Student: The target is a HigA family addiction module antidote protein from Alphaproteobacteria, or possibly one domain of it.

Its sequence is: MAREPTHPGELMREILEEHVDVSISEAARRMNVSRPALYAVLNGTGAVTPEMALRFARLVKGEPDLYVQMQARRDLWLAEQRLKHQLDKIEPAV

The starting minibinder, 63 residues long, is: MSERVREAFEEFLETASSIDEVIDFVDEIRELADDEDPDDAREERREAASRVLEWARAREAAQ

The two are predicted to dock like this:
Amino acid sequence: MAREPTHPGELMREILEEHVDVSISEAARRMNVSRPALYAVLNGTGAVTPEMALRFARLVKGEPDLYVQMQARRDLWLAEQRLKHQLDKIEPAV
Amino acid sequence: MSERVREAFEEFLETASSIDEVIDFVDEIRELADDEDPDDAREERREAASRVLEWARAREAAQ
């Protein structure tokens, strides 16, 4: 992957703010999650867990697999950035 | 809205069906919008989110 993948929270925030008529505080209450956990995801400072993806997708009638896979792509990309010099030292077995 | 952005939206609406294609669309709009005026970029991100939500709901209705 050549460029930083979008944090799923960016998309989730746009959905919540522009296309669903509830506040972030109300969303957290309806999803039965803490406000800090939801804010961390929506601000891009916390990862989207499968549980968070399921709860959010239920609230907005979205697709939970989308948010999970977006997070996985980003996690892999970030790990590649951190490890690139270390990975170069690993000789392929094949 | 730039022509490249319009084309990305049209392609998404015509062809997107897999989660990978939706993610590629979201990433593409984010990248293209970075080269635009902030107000245009915001509108494009907003519209992209709307189309993704519609895709998700249509997928659920078909199942």

Where does it sit?

Tutor: Its second and third helices cover a mostly helical site. There the target offers nonpolar I15, L66 and M70 among charged residues such as E14, E18, E63 and R73. All structures and effects here come from a prediction model, with no binding measured.

Student: I'll call the best design so far the template. Mutated residues are always the binder's, and the partners they touch are the target's. The first mutant has R to L at position 45, A to M at 49 and R to Y at 57. R45 grazes E10 and E14, A49 rests on E14, and R57 hydrogen-bonds to the backbone of V60 and K61. What happens?

Tutor: Predicted affinity is much lower. The model cannot place this binder reliably, so there are no contacts to explain the loss.

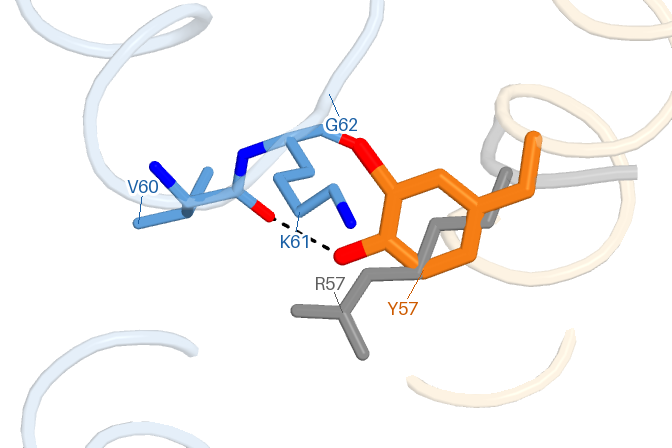
R to Y at position 57 near target V60, K61 and G62, with the old side chain gray, the new one orange and target residues blue. Only one of the repeated predictions is pictured each time, with dashes for its possible hydrogen bonds; only those that persist from model to model count as bonds in the text.

Student: What about R to Y at position 30, A to E at 56 and E to A at 60? R30 touches T6, bonds to the E4 backbone and pairs with E10. A56 lies against G62 and E63, while E60 has no steady partner.

Tutor: Predicted binding is stronger, and this becomes the template. Y30 rests on T6 and E10, and A60 brushes K61 and G62. E56 extends to L66 and Y67, hydrogen-bonding to Y67 and the E63 backbone. That fuller fit may help, though no mutation is isolated.

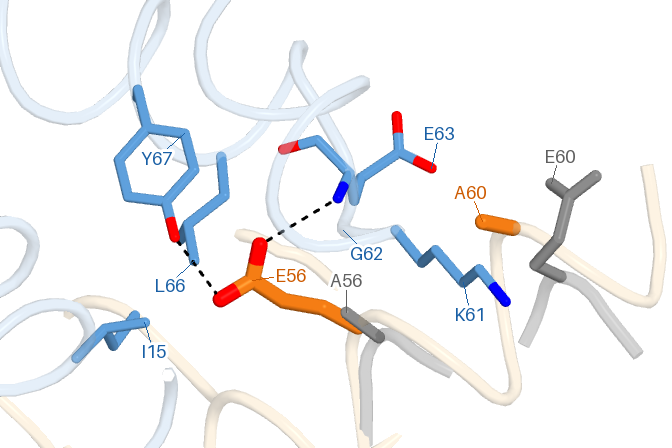
A to E at position 56 and E to A at 60, near target G62, E63, L66 and Y67.

Student: Next come L to F at position 53, E to D at 56 and R to Q at 57. L53 touches I15 and V60, E56 has those two hydrogen bonds, and R57 contacts K61 and the V60 backbone.

Tutor: Predicted affinity is about the same, so the template stays. F53 meets I15 and H19, and Q57 keeps the V60 bond. The shorter D56 holds the E63 backbone but loses L66 and Y67, suggesting that those contacts are dispensable or offset by new ones elsewhere.

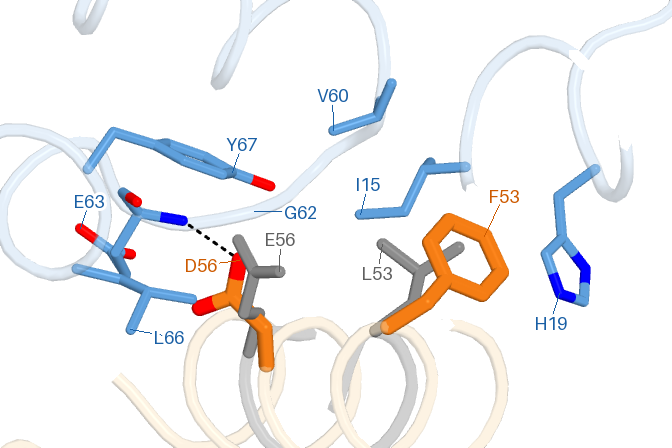
E to D at position 56 and L to F at 53, near target I15, H19, E63 and Y67.

Student: And R to K at position 45, A to S at 49 and S to G at 50? R45 and A49 lie against E14, and S50 against H19.

Tutor: The model shows no real change in binding. K45 only skims E14, while S49 stays on it, and both S49 and the G50 backbone hydrogen-bond to H19. Small residues seem to suit this close approach.

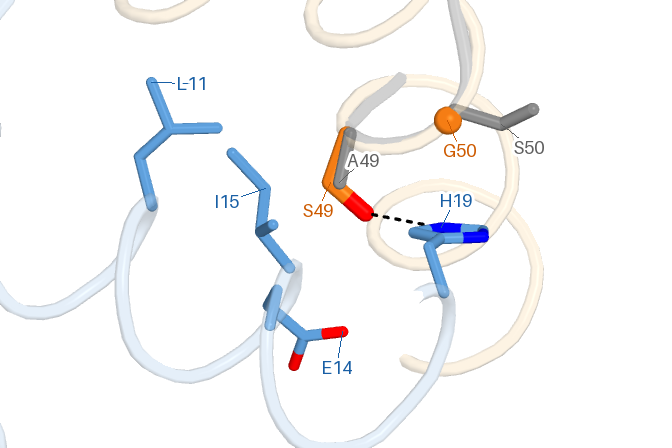
A to S at position 49 and S to G at 50, beside target E14 and H19.

Student: Take D to N at position 20, D to S at 27 and A to T at 60. D20 makes a salt bridge and a backbone hydrogen bond with R73, D27 bonds to T6's side chain and backbone, and A60 brushes K61 and G62.

Tutor: This is predicted to destabilize the complex. Neutral N20 loses the salt bridge, S27 keeps only the bond to T6's backbone, and T60 meets E63. Removing two well-paired carboxylates is the likely cost.

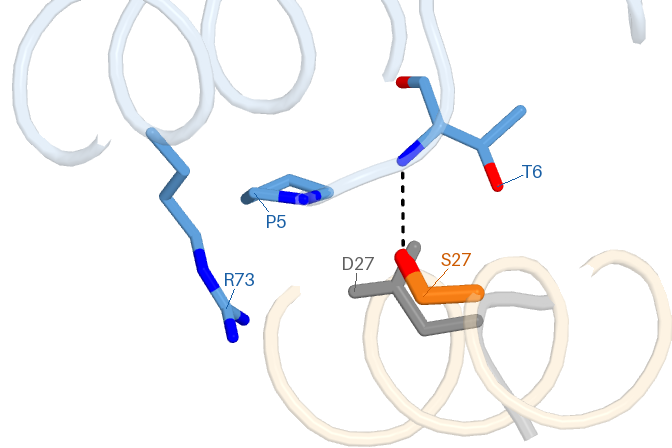
D to S at position 27, with target P5, T6 and R73.

Student: How about I to K at position 23, Y to E at 30 and E to Q at 56? I23 nestles among L66, Q69, M70 and R73, Y30 covers T6 and E10, and E56 bonds to E63 and Y67.

Tutor: The mutant is predicted to bind far more weakly. Q56 preserves its contacts, but K23 loses L66 and brings positive charge near R73, which parts from binder D20. E30 puts negative charge beside E10. Repulsion at both places plausibly contributes.

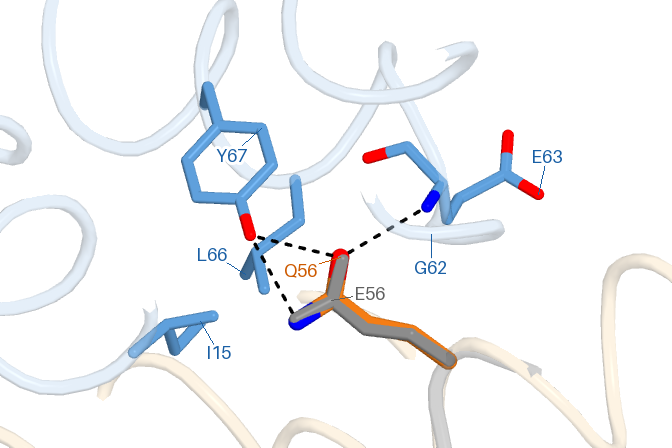
E to Q at position 56, with target E63, L66 and Y67.

Student: Now R to P at position 46, L to F at 53 and A to R at 60. R46 pairs with E18 and bonds through its backbone to H19, L53 touches I15 and V60, and A60 makes only glancing contact.

Tutor: By the model, it is less likely to bind. P46 touches E14 and E18 without either polar link, F53 meets I15 and H19, and R60 pairs with E63. Binder R57 also loses its partners. Since F53 appeared earlier without net harm, helix-disrupting proline is a likelier cause.

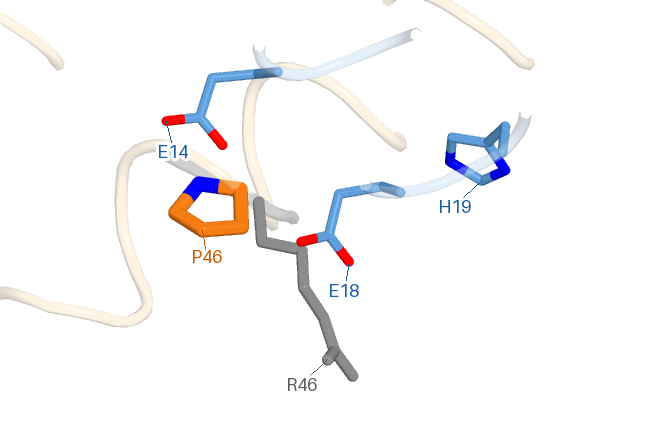
R to P at position 46, beside target E14, E18 and H19.

Student: What follows from D to E at position 20, A to F at 49 and R to E at 57? D20 holds R73, A49 sits on E14, and R57 contacts V60 and K61.

Tutor: Much weaker predicted binding. E20 keeps the salt bridge but not the backbone bond, and E57 has no lasting contact. F49 reaches L11 as well as E14, while binder S50 leaves H19, so the ring may wedge the helices apart.

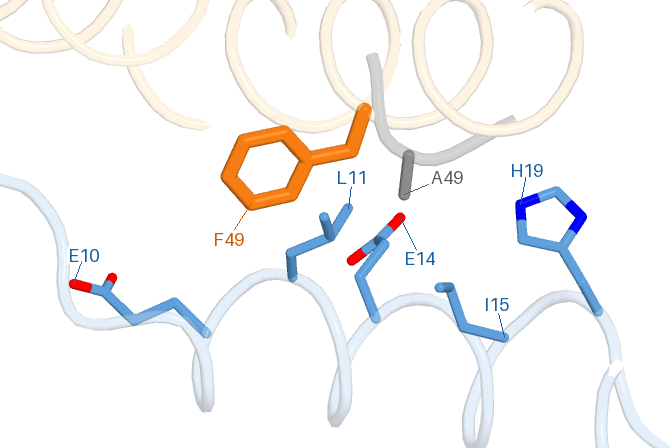
A to F at position 49, among target L11, E14 and H19.

Student: Consider Y to A at position 30, E to G at 31 and S to G at 50. Y30 lies on T6 and E10, E31 on R3, and S50 on H19.

Tutor: Predicted affinity holds about level. A30 and G31 scarcely reach the target, and the G50 backbone bonds to H19. The tyrosine ring therefore looks nonessential.

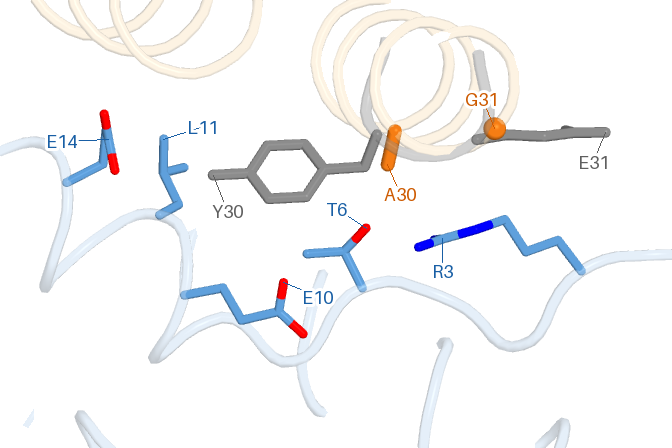
Y to A at position 30 and E to G at 31, near target R3, T6 and E10.

Student: Then D to E at position 24, R to F at 45 and R to Q at 46? D24 forms a salt bridge with R73, R45 leans on E14, and R46 engages E18 and H19.

Tutor: Here predicted affinity is lower. E24 and F45 just graze their partners, and binder D20 loses its backbone bond to R73. Q46 retains the H19 bond but has no charge to pair with E18. Loosening both helices' contacts together may explain it.

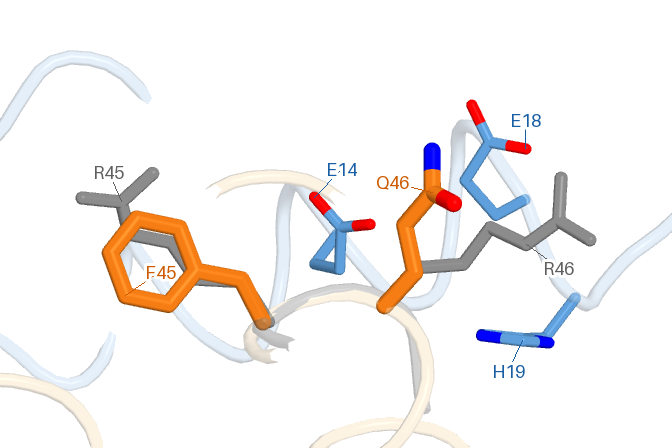
R to Q at position 46 and R to F at 45, with target E14, E18 and H19.

Student: Another mutant has R to I at position 45, E to V at 47 and S to G at 50. R45 touches E14, S50 touches H19, and E47 has no regular partner.

Tutor: It is predicted to bind about as tightly as the template. I45 stays on E14, V47 remains uninvolved, and G50 again bonds to H19. Binder R46 loses its salt bridge with E18, so that pair alone probably doesn't explain the earlier losses.

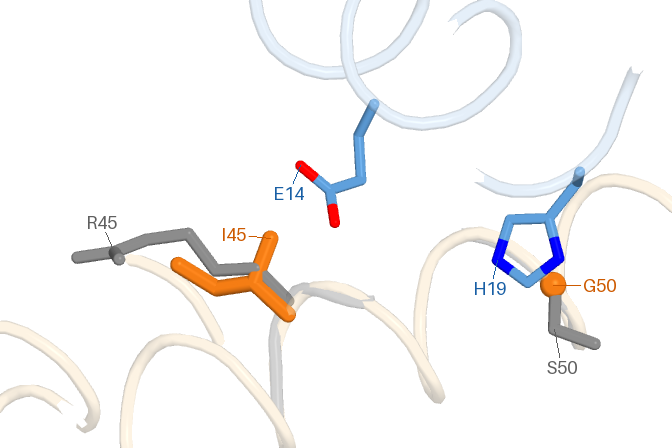
S to G at position 50 and R to I at 45, beside target E14 and H19.

Student: What of I to K at position 19, E to G at 56 and R to L at 57? I19 lies across D65, L66 and Q69, E56 bonds to E63 and Y67, and R57 to V60.

Tutor: Together they are predicted to destabilize the complex greatly. K19 gains a salt bridge with D65, but G56 gives up nearly all contact, and L57 touches only K61. Lost hydrogen bonds and a more flexible helix could outweigh the new pair.

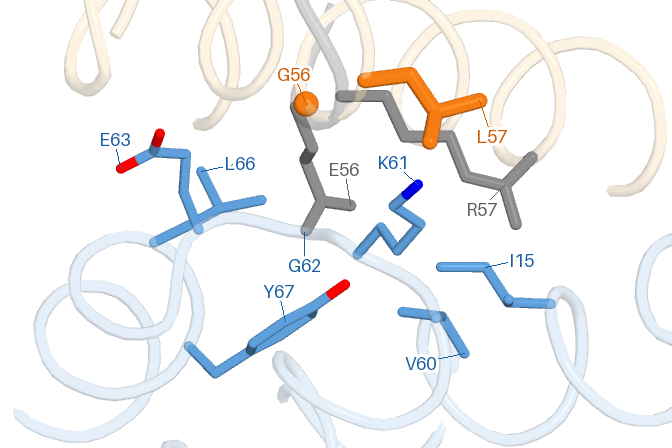
E to G at position 56 and R to L at 57, near target V60, K61, E63 and Y67.

Student: Suppose we have D to F at position 20, R to M at 45 and A to M at 49. D20 pairs with R73, and the other two rest on E14.

Tutor: Binding is far less likely, by the model. F20 trades R73 for Q69, and M45 skims E14. M49 reaches L11 while binder S50 leaves H19, just as with phenylalanine. Crowding there and the missing charge pair are both plausible causes.

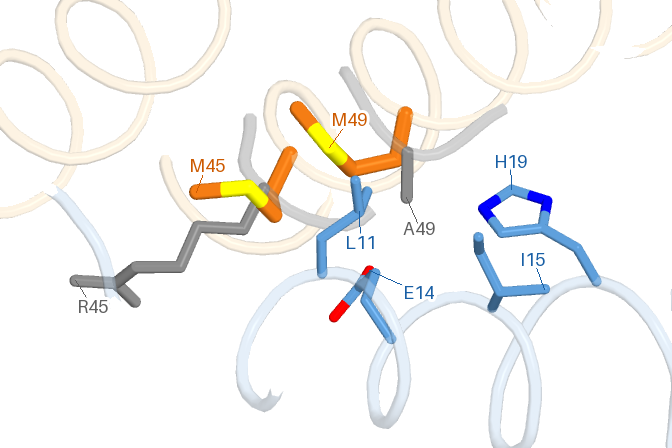
A to M at position 49 and R to M at 45, near target L11, E14 and H19.

Student: And D to F at position 20, I to T at 23 and D to L at 27? D20 holds R73, I23 sits in the patch around L66 and M70, and D27 bonds twice to T6.

Tutor: Predicted binding is weaker. F20 again moves to Q69, the smaller T23 loses L66, and L27 touches P5, T6 and R73 without hydrogen bonds. Added nonpolar contact apparently fails to replace what is lost.

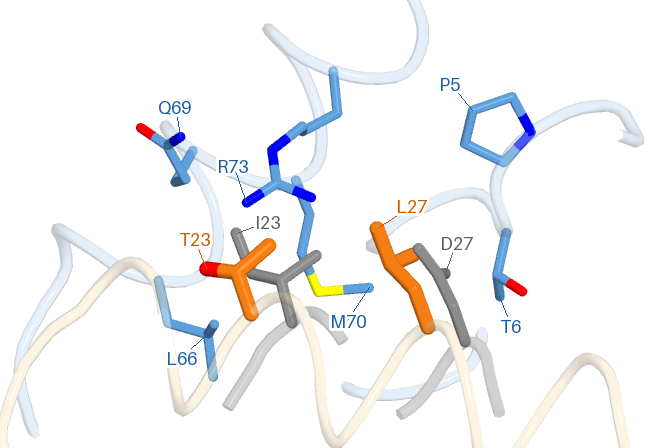
I to T at position 23 and D to L at 27, near target T6, L66, M70 and R73.

Student: Next are S to G at position 50, R to Q at 57 and R to H at 59. S50 touches H19, R57 contacts V60 and K61, and R59 forms a salt bridge with E63.

Tutor: Predicted affinity is higher, making this the new template. The G50 backbone bonds to H19, Q57 keeps both contacts, and H59 rests on E63 without the salt bridge. Less positive charge near target K61 might help, but G50 and Q57 each appeared before without a gain, so the contacts leave the cause unclear.

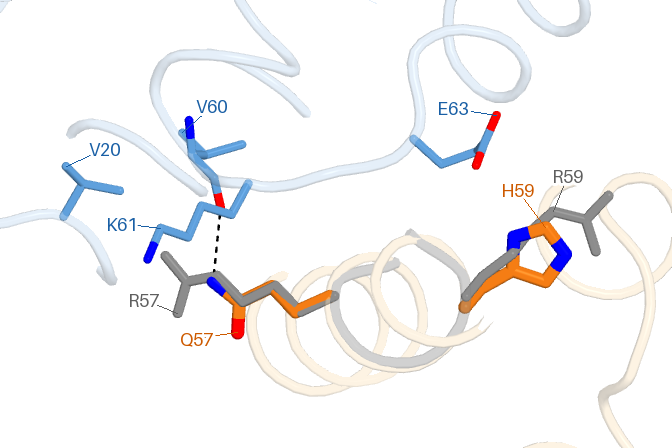
R to Q at position 57 and R to H at 59, with target V60, K61 and E63.

Student: What about D to A at position 34, R to Y at 45 and Q to K at 57? D34 pairs with R3, R45 now grazes E14, and Q57 touches K61 and bonds to V60.

Tutor: Predicted binding is essentially unchanged, and the template stays. A34 loses R3, Y45 settles on E14, and K57 keeps only K61. Neither lost link seems essential, unless the tyrosine compensates.

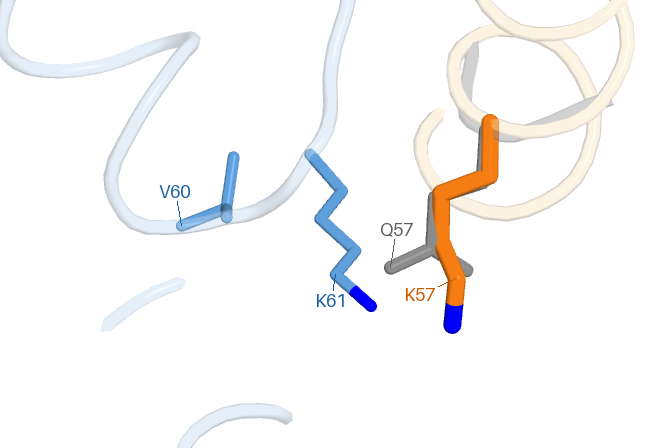
Q to K at position 57, beside target V60 and K61.

Student: Which design is best overall?

Tutor: The current template: MSERVREAFEEFLETASSIDEVIDFVDEIYELADDEDPDDAREERREAAGRVLEWEQAHAAAQ

It is predicted to bind more tightly than the start, with a confidently modelled interface. It carries R to Y at position 30, S to G at 50, A to E at 56, R to Q at 57, R to H at 59 and E to A at 60.

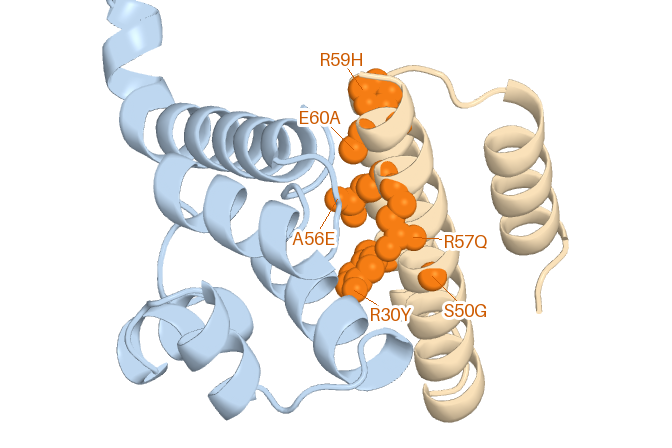
The final complex, with the target pale blue, the binder pale orange and changed side chains as orange spheres.

Student: So what does this target want from a binder?

Tutor: The mutations come in groups, so individual preferences are inferred. On the binder's second helix, the predictions favor aspartates at 20 and 24 facing target R73, isoleucines at 19 and 23 around target L66, and aspartate at 27 hydrogen-bonding to target T6.

On the third, they favor arginine at 46, small residues at 49 and 50 beside target E14 and H19, a hydrophobic residue at 53 against target I15, and an acid at 56 reaching the target's E63 backbone. Position 57 suits glutamine, arginine or lysine, while 31, 34, 45 and 47 look tolerant.

They disfavor bulk at 49, proline at 46, glycine at 56, loss of the acids facing target R73 and T6, and like charges beside target R73 or E10.